Engineer: What is the target, and where does the binder sit?

Analyst: It is an FHA domain-containing protein from Pycnococcus provasolii, possibly just one domain of it. The site is mostly loops, with a few strand residues. Structures and outcomes alike are computed predictions, with no lab measurement behind them.

Engineer: The target sequence is: MISSTRCGFPSKNNVAAHPRRLCRPRLTLEKAASARCLRTSALRLIPSGSGDCGHLYDDPSECPTLPDIITLPDAGTSLLVGREVDGEGCIALPTVSGVHARVDVSGNGGVTVTDLDSTNGTYVENDTCDANRPTPLQVGKTVTFGDPFLAKFTLVDDSE

The starting design, a 71-residue minibinder, is: DFEEFLEELFGIYRERGYPYFLAQLQSPRYRERIRRMSPEERRRFLERLRRVAPDLNPRQLRRVLEILEAQ

Here is the predicted structure of the unmutated complex.
């Protein structure tokens, strides 16, 4: 029976896999729903800090790797960023506040960053964001969540 | 010597800006020297801060003071 179309459950005949064959990620959970989100947002925060960790550790072998790429959500939605945030906005560094900032993607695709009164601040380029006040972030520019070595990111728009 | 320490640390502010300055202020490299500052040296640090970084807002200044006290 069925599934259906599989996808997920399945598809039914269904299923659509389909043209996605060209893409291999996956039909189990992400399947169409996640792909839908990805199609409406091609905006990502690419880690672009130096990776230096001498400000945290004397021993270079203790240096953490740079954070993963942060994929921004669909237009009209928001993403929390922080050390204790679950999911896409998690940055597990001691220099990043537990709930550090919020990134908003407007209906028109514009991006703003709002510092949530973080301990070490949020910066667009090197300009300090006022706490709780949205600051525009343009494609090609950087945002830093507390740590300019380990938590600096460049906004990239993969759709263009 | 203390003047060389000030020149090095505040040189980071001048060259790279507040976020880099703040990160280095918390670093192991400077922790012991900050801890050992006498009251007079602490006053000289703050005077240099006002001259080099007159644009710090109250939140930023408070953060710097917190780091100095935590050392």
């Amino acid at each position: 029976m069925i599934s259906s179309t599989r996808c997920g459950f399945p598809s039914k005949n269904n299923v659509a896999a389909h043209p996605r064959r060209l893409c291999r990620p996956r039909l189990t959970l992400e399947k169409a729903a996640s792909a839908r989100c990805l199609r409406t947002s091609a905006l990502r925060l690419i880690p672009s800090g130096s990776g230096d960790c001498g400000h945290l550790y004397d021993d270079p072998s203790e240096c953490p790797t740079l954070p993963d790429i942060i994929t921004l959500p669909d237009a009209g939605t928001s993403l929390l960023v922080g050390r204790e945030v679950d999911g896409e906005g998690c940055i597990a560094l001691p220099t990043v506040s537990g709930v550090h900032a919020r990134v908003d993607v407007s209906g028109n695709g514009g991006v703003t960053v709002t510092d949530l009164d973080s301990t070490n601040g949020t910066y667009v380029e090197n300009d300090t964001c006022d706490a709780n006040r949205p600051t525009p972030l343009q494609v090609g520019k950087t945002v830093t969540f507390g740590d300019p070595f380990l938590a600096k990111f460049t906004l990239v728009d993969d759709s263009e | 010597d203390f003047e060389e320490f000030l020149e090095e640390l505040f040189g980071i502010y001048r060259e790279r800006g507040y976020p880099y300055f703040l990160a280095q202020l918390q670093s192991p490299r400077y922790r012991e020297r900050i801890r050992r500052m006498s009251p007079e040296e602490r006053r000289r640090f703050l005077e240099r801060l006002r001259r080099v970084a007159p644009d710090l807002n109250p939140r930023q200044l408070r953060r710097v003071l917190e780091i100095l006290e935590a050392q």

Which parts meet?

Analyst: The binder's second helix lies against target Asn120, Tyr123, Pro148 and Phe149. Its third helix begins beside target His55, Leu56 and Asp58, and its fifth faces the polar stretch from target Asp115 to Asn120.

Engineer: The first round mutates binder tyrosine 18 to aspartate and glutamine 24 to isoleucine. Is affinity gained or lost?

Analyst: Predicted affinity falls sharply, and the binder cannot be placed reliably. In the second helix, Tyr18 rests against target Tyr123 and Gln24 grazes target Phe149. Losing the aromatic contact may be the cause, but the mutations are not separated.

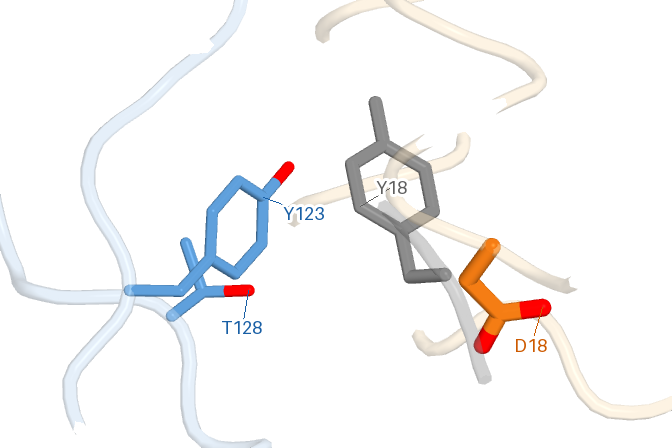
Tyrosine 18 to aspartate near target Tyr123 and Thr128, with the old side chain gray, the new one orange and target residues blue. Each close-up shows one of several predicted models, with close polar atoms joined by dashes; the text goes by what most predictions agree on, which may be fewer bonds.

Engineer: With glutamate 32 to arginine and leucine 65 to arginine, does it hold on more tightly?

Analyst: Yes, it is predicted to, and this becomes the running best. Neither original residue has a stable contact. Arg32, in the third helix, forms a salt bridge with target Asp58, while Arg65 stays unengaged. Binder Pro28 also trades target His55 for Tyr57. Pairing opposite charges is the likely benefit, though Arg65 could contribute.

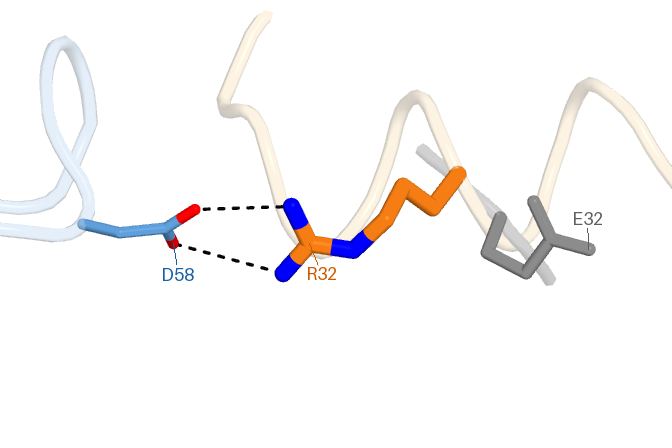
Glutamate 32 to arginine, with target Asp58.

Engineer: Are leucine 22 to aspartate, alanine 23 to valine, arginine 32 to glutamine and arginine 63 to asparagine likely to strengthen binding?

Analyst: No, they probably weaken it greatly, and no trustworthy pose emerges. In the running best, Leu22 touches target Asn120, Ala23 meets target Pro148 and Phe149, Arg32 makes its salt bridge, and Arg63 hydrogen-bonds to target Thr119 and Asn120. Any of these could be disrupted.

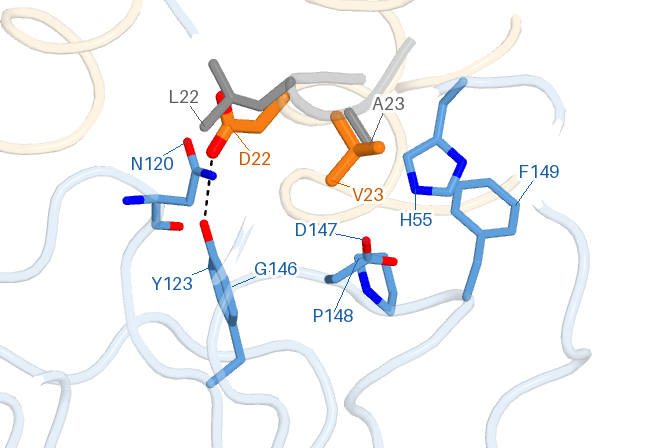
Alanine 23 to valine and leucine 22 to aspartate, with target Asn120, Pro148 and Phe149.

Engineer: Would alanine 23 to glycine with arginine 59 to tyrosine be a step backward?

Analyst: Yes, a large one in the prediction, with the pose left uncertain. Arg59, in the fifth helix, forms salt bridges with target Asp115 and Asp117 and hydrogen-bonds to the target's Ser118 backbone. Tyrosine lacks that charge, while glycine removes a packing methyl group and may loosen the second helix.

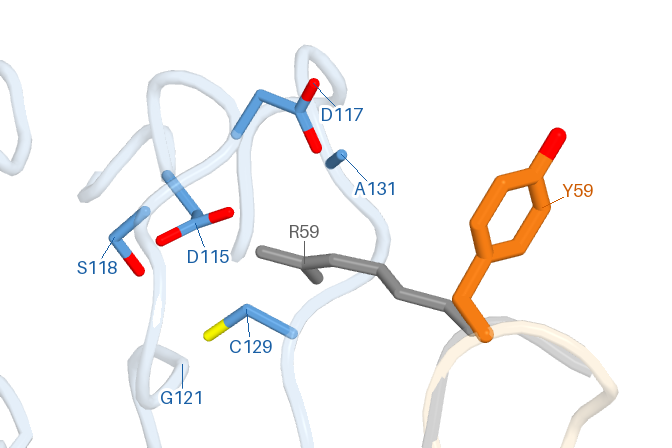
Arginine 59 to tyrosine, laid onto the earlier design's pose, near target Asp115, Asp117 and Ser118.

Engineer: How does tyrosine 30 to methionine compare with the running best?

Analyst: It gains predicted affinity and is carried forward. Neither residue at this third-helix position touches the target consistently, so contacts do not explain the gain.

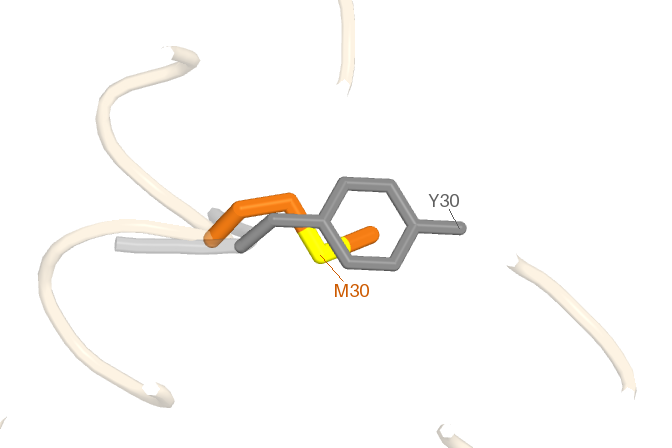
Tyrosine 30 to methionine, with no target residue close enough to draw.

Engineer: Do glutamine 24 to methionine, arginine 44 to glutamate, arginine 50 to glutamate and glutamine 71 to asparagine tighten the grip?

Analyst: The prediction says yes, and all four join the running best. Where Gln24 only brushes target Phe149, Met24 nestles against both that ring and target His55. A flexible, nonpolar chain suits such surfaces. The other positions, in the fourth helix and at the tail, make no lasting contact, but Met24 cannot be given sole credit.

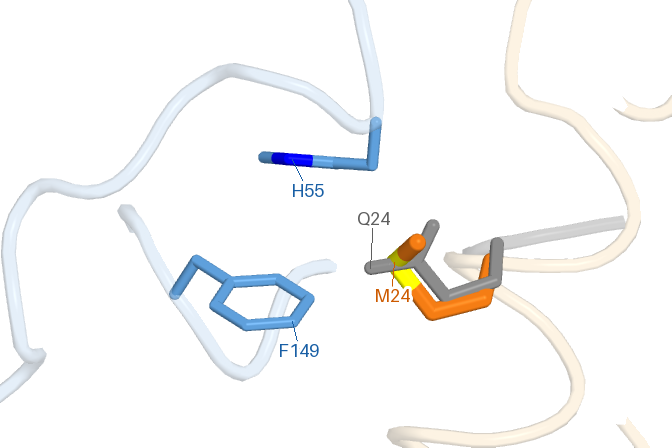
Glutamine 24 to methionine, with target His55 and Phe149.

Engineer: Are tyrosine 20 to isoleucine, alanine 23 to tryptophan, serine 27 to glutamine and proline 28 to tyrosine likely to help?

Analyst: No, binding is expected to be far weaker, with no dependable placement. Tyr20 and Ala23 cover target Pro148 and Phe149, loop residue Ser27 meets target His55, and Pro28 lies along target Leu56, Tyr57 and Asp58. The bulkier replacements may crowd these surfaces.

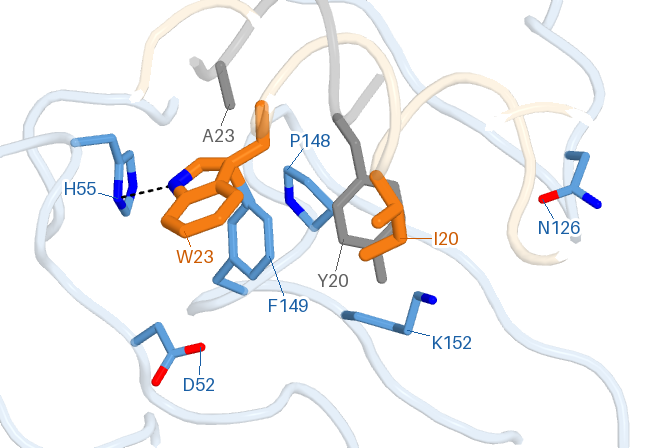
Alanine 23 to tryptophan and tyrosine 20 to isoleucine, with target His55, Pro148, Phe149 and Lys152.

Engineer: Would arginine 16 to asparagine set the binder back?

Analyst: No, in the prediction it stands still, so Arg16 stays. This first-helix residue hydrogen-bonds to target Asn126 through its backbone, whereas Asn16 only skims that residue. The bond appears dispensable.

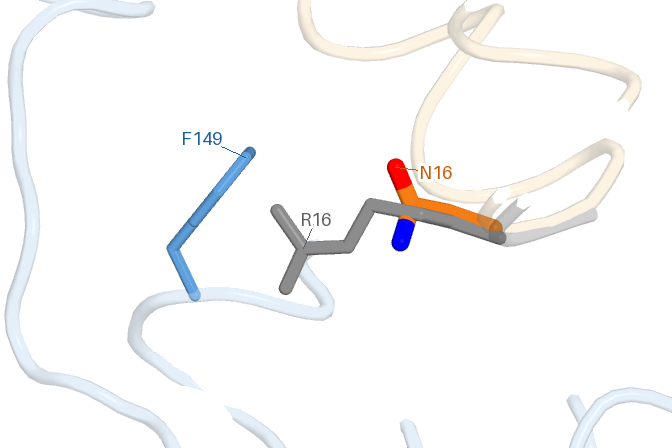
Arginine 16 to asparagine, with target Phe149.

Engineer: What happens to affinity with tyrosine 18 to asparagine, proline 28 to alanine, arginine 32 to lysine and arginine 59 to leucine?

Analyst: It is predicted to drop steeply, and the binder finds no convincing position. Lysine keeps the charge facing target Asp58, but leucine cannot pair with target Asp115 and Asp117. Asparagine and alanine also offer less surface to target Tyr123 and the Leu56 loop, respectively. The blame cannot be divided.

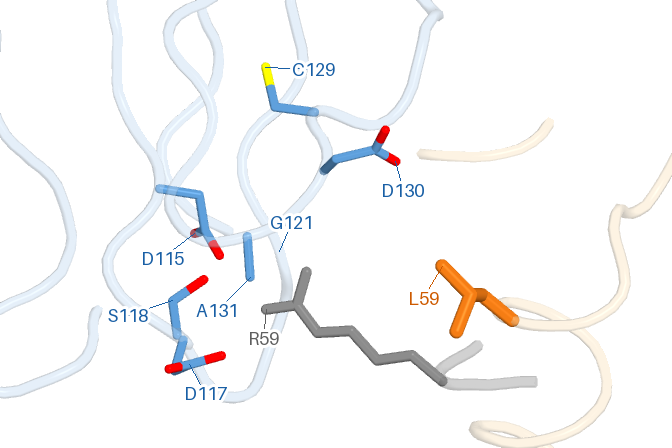
Arginine 59 to leucine, with target Asp115, Asp117 and Ser118.

Engineer: Does it hold more tightly with methionine 24 to asparagine, methionine 30 to phenylalanine, arginine 32 to glutamate and asparagine 71 to glutamine?

Analyst: Seemingly not; the modelled grip loosens greatly. Asn24 loses target His55 and scarcely reaches Phe149, while Glu32 forfeits the salt bridge and may repel target Asp58. Target His55 also shifts from binder Ala23 to Pro28. Positions 30 and 71 stay unengaged. This fits useful roles for Met24 and Arg32 without isolating either.

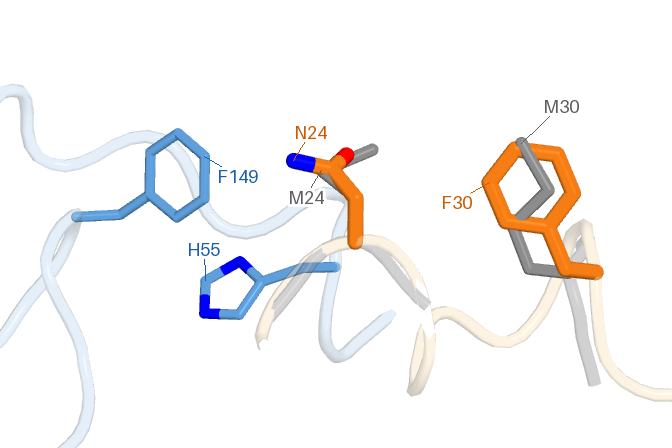
Methionine 24 to asparagine and methionine 30 to phenylalanine, with target His55 and Phe149.

Engineer: Is arginine 59 to isoleucine likely to strengthen binding?

Analyst: No, it is predicted to weaken it. The bonds to target Asp115, Asp117 and Ser118 vanish with nothing in their place. Farther off, binder Ala23 loses target His55, and binder Pro28 loses target Tyr57. This lone mutation suggests that the acidic patch needs a long, positive partner.

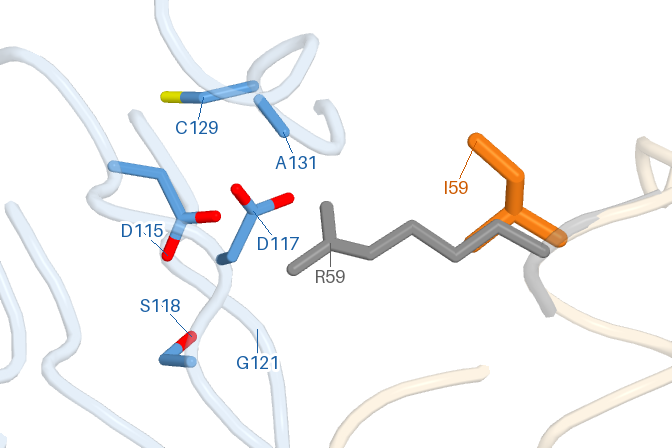
Arginine 59 to isoleucine, with target Asp115, Asp117 and Ser118.

Engineer: Would proline 19 to serine with leucine 22 to valine be a step backward?

Analyst: Yes, computed binding worsens greatly and the pose becomes unreliable. Pro19 fits against target Tyr123 and Pro148, and Leu22 against target Asn120. Smaller side chains may leave gaps, and serine lacks proline's rigidity early in the helix.

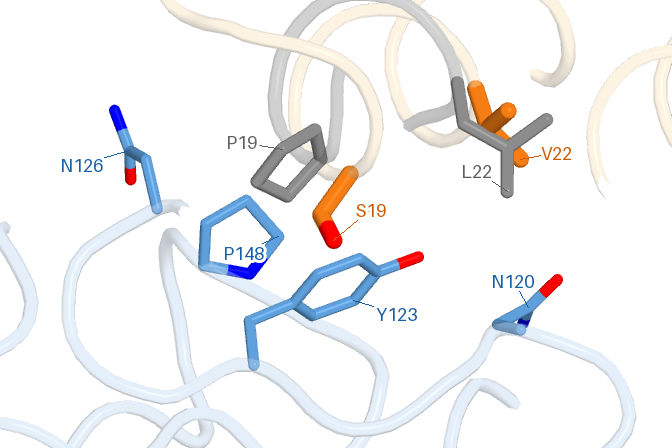
Proline 19 to serine and leucine 22 to valine, laid onto the earlier design's pose, near target Asn120, Tyr123 and Pro148.

Engineer: Does alanine 23 to leucine gain or lose affinity?

Analyst: Neither; predicted affinity is conserved, and Ala23 stays. Leucine keeps target His55, Pro148 and Phe149 and adds Thr95, Asn120 and Asp147. There seems to be room, but the added neighbors are polar and may offer leucine little.

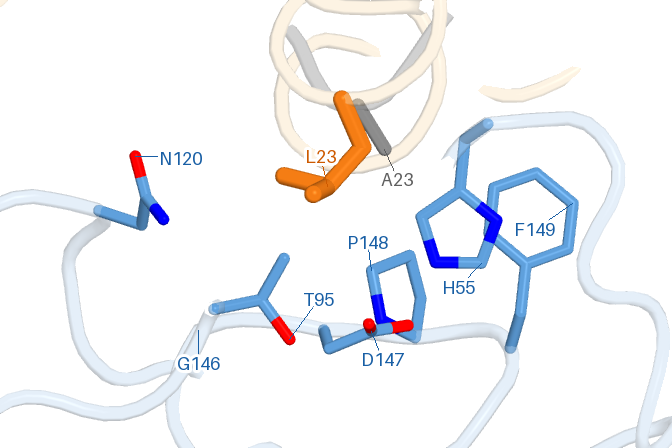
Alanine 23 to leucine, among target His55, Thr95, Asn120, Asp147, Pro148 and Phe149.

Engineer: Does arginine 16 to valine hold the target more tightly?

Analyst: No, the predicted hold is much looser. The backbone bond to target Asn126 fades to a faint touch, and binder Ala23 loses target His55. Asparagine gives up that bond harmlessly, so its loss is an insufficient explanation. Valine, branched close to the backbone, may distort the end of the helix.

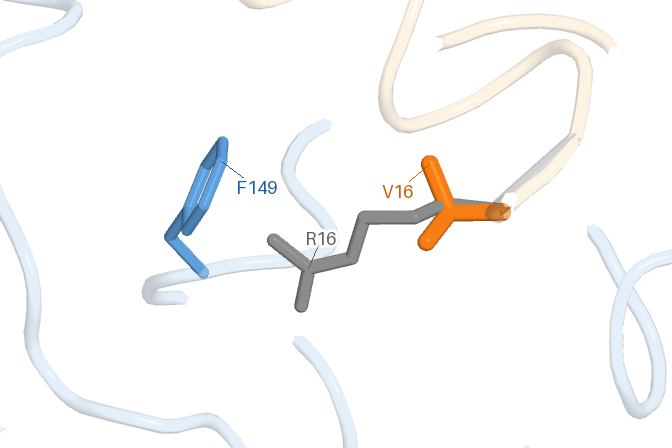
Arginine 16 to valine, with target Phe149.

Engineer: Are glycine 17 to serine, proline 19 to isoleucine, alanine 23 to arginine and arginine 59 to threonine likely to improve binding?

Analyst: No, they probably weaken it severely, and no clear pose results. Threonine cannot make the salt bridges of Arg59, arginine brings charge toward target Phe149, and isoleucine replaces the ring against target Tyr123. Gly17 has no stable contact but may shape its loop. No single cause is established.

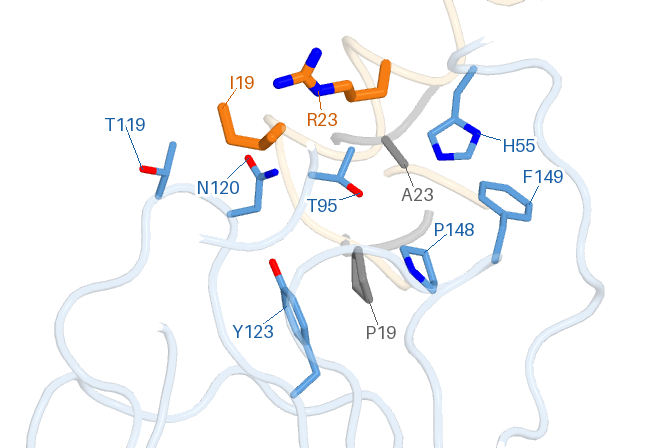
Alanine 23 to arginine and proline 19 to isoleucine, with target His55, Tyr123, Pro148 and Phe149.

Engineer: Would proline 19 to asparagine with methionine 24 to leucine lose ground?

Analyst: Yes, a great deal by prediction, leaving the placement in doubt. Leucine may fit target His55 and Phe149 less well than methionine. Every variant replacing Pro19 fares badly, suggesting its fit against target Tyr123 and Pro148 matters, though it is never mutated alone.

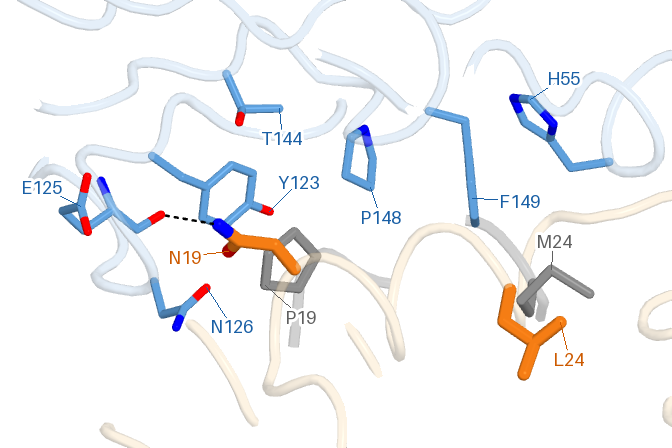
Proline 19 to asparagine and methionine 24 to leucine, with target His55, Tyr123, Pro148 and Phe149.

Engineer: How does affinity respond to leucine 9 to methionine, arginine 16 to glutamate, tyrosine 20 to histidine and arginine 29 to glutamate?

Analyst: Predicted affinity is about the same, so none is kept. His20 still covers target Pro148 and Phe149 but drops the hydrogen bond to target Lys152, and Glu16 loses target Asn126. Position 9 stays unengaged, and position 29 still just grazes target Asp58. Ring packing at position 20 seems more important than the hydrogen bond.

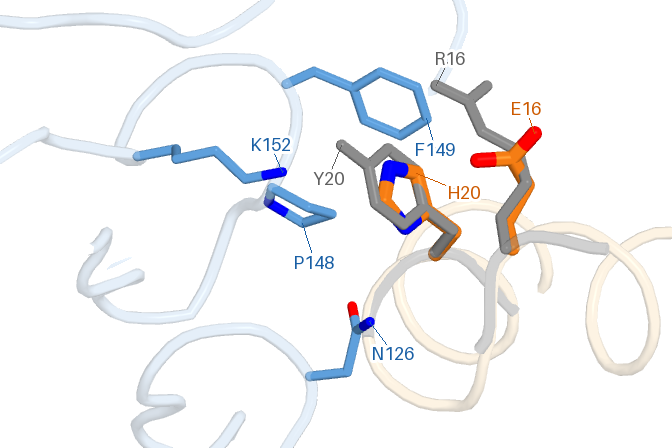
Tyrosine 20 to histidine and arginine 16 to glutamate, with target Asn126, Pro148, Phe149 and Lys152.

Engineer: Which design is best overall?

Analyst: The one from round six, carrying Met24, Met30, Arg32, Glu44, Glu50, Arg65 and Asn71. Its interface is confidently modelled, and it is predicted to bind far better than the start.

Its sequence is: DFEEFLEELFGIYRERGYPYFLAMLQSPRMRRRIRRMSPEERREFLERLERVAPDLNPRQLRRVREILEAN

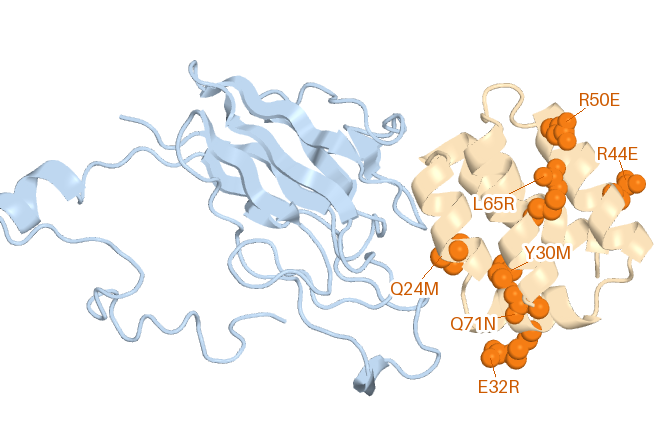
The final complex, target pale blue and binder pale orange, with side chains that differ from the start as orange spheres.

Engineer: What does this target want from a binder?

Analyst: The predictions favor arginine at binder position 59 for target Asp115 and Asp117, and probably at 32 for target Asp58. They favor a close-fitting second helix against target Tyr123, Pro148, Phe149 and His55: Tyr18, Pro19, an aromatic ring at 20, alanine or leucine at 23, and Met24. Binder Leu22, Gln26 and Arg63 engage target Asn120, and binder Pro28 covers the target's Leu56 loop. Most of this rests on contacts and grouped mutations. Single mutations support methionine over tyrosine at 30, for unclear reasons, and warn against isoleucine at 59 and valine at 16. Grouped ones also caution against an acid at 32 and small polar residues at 18, 19 or 24.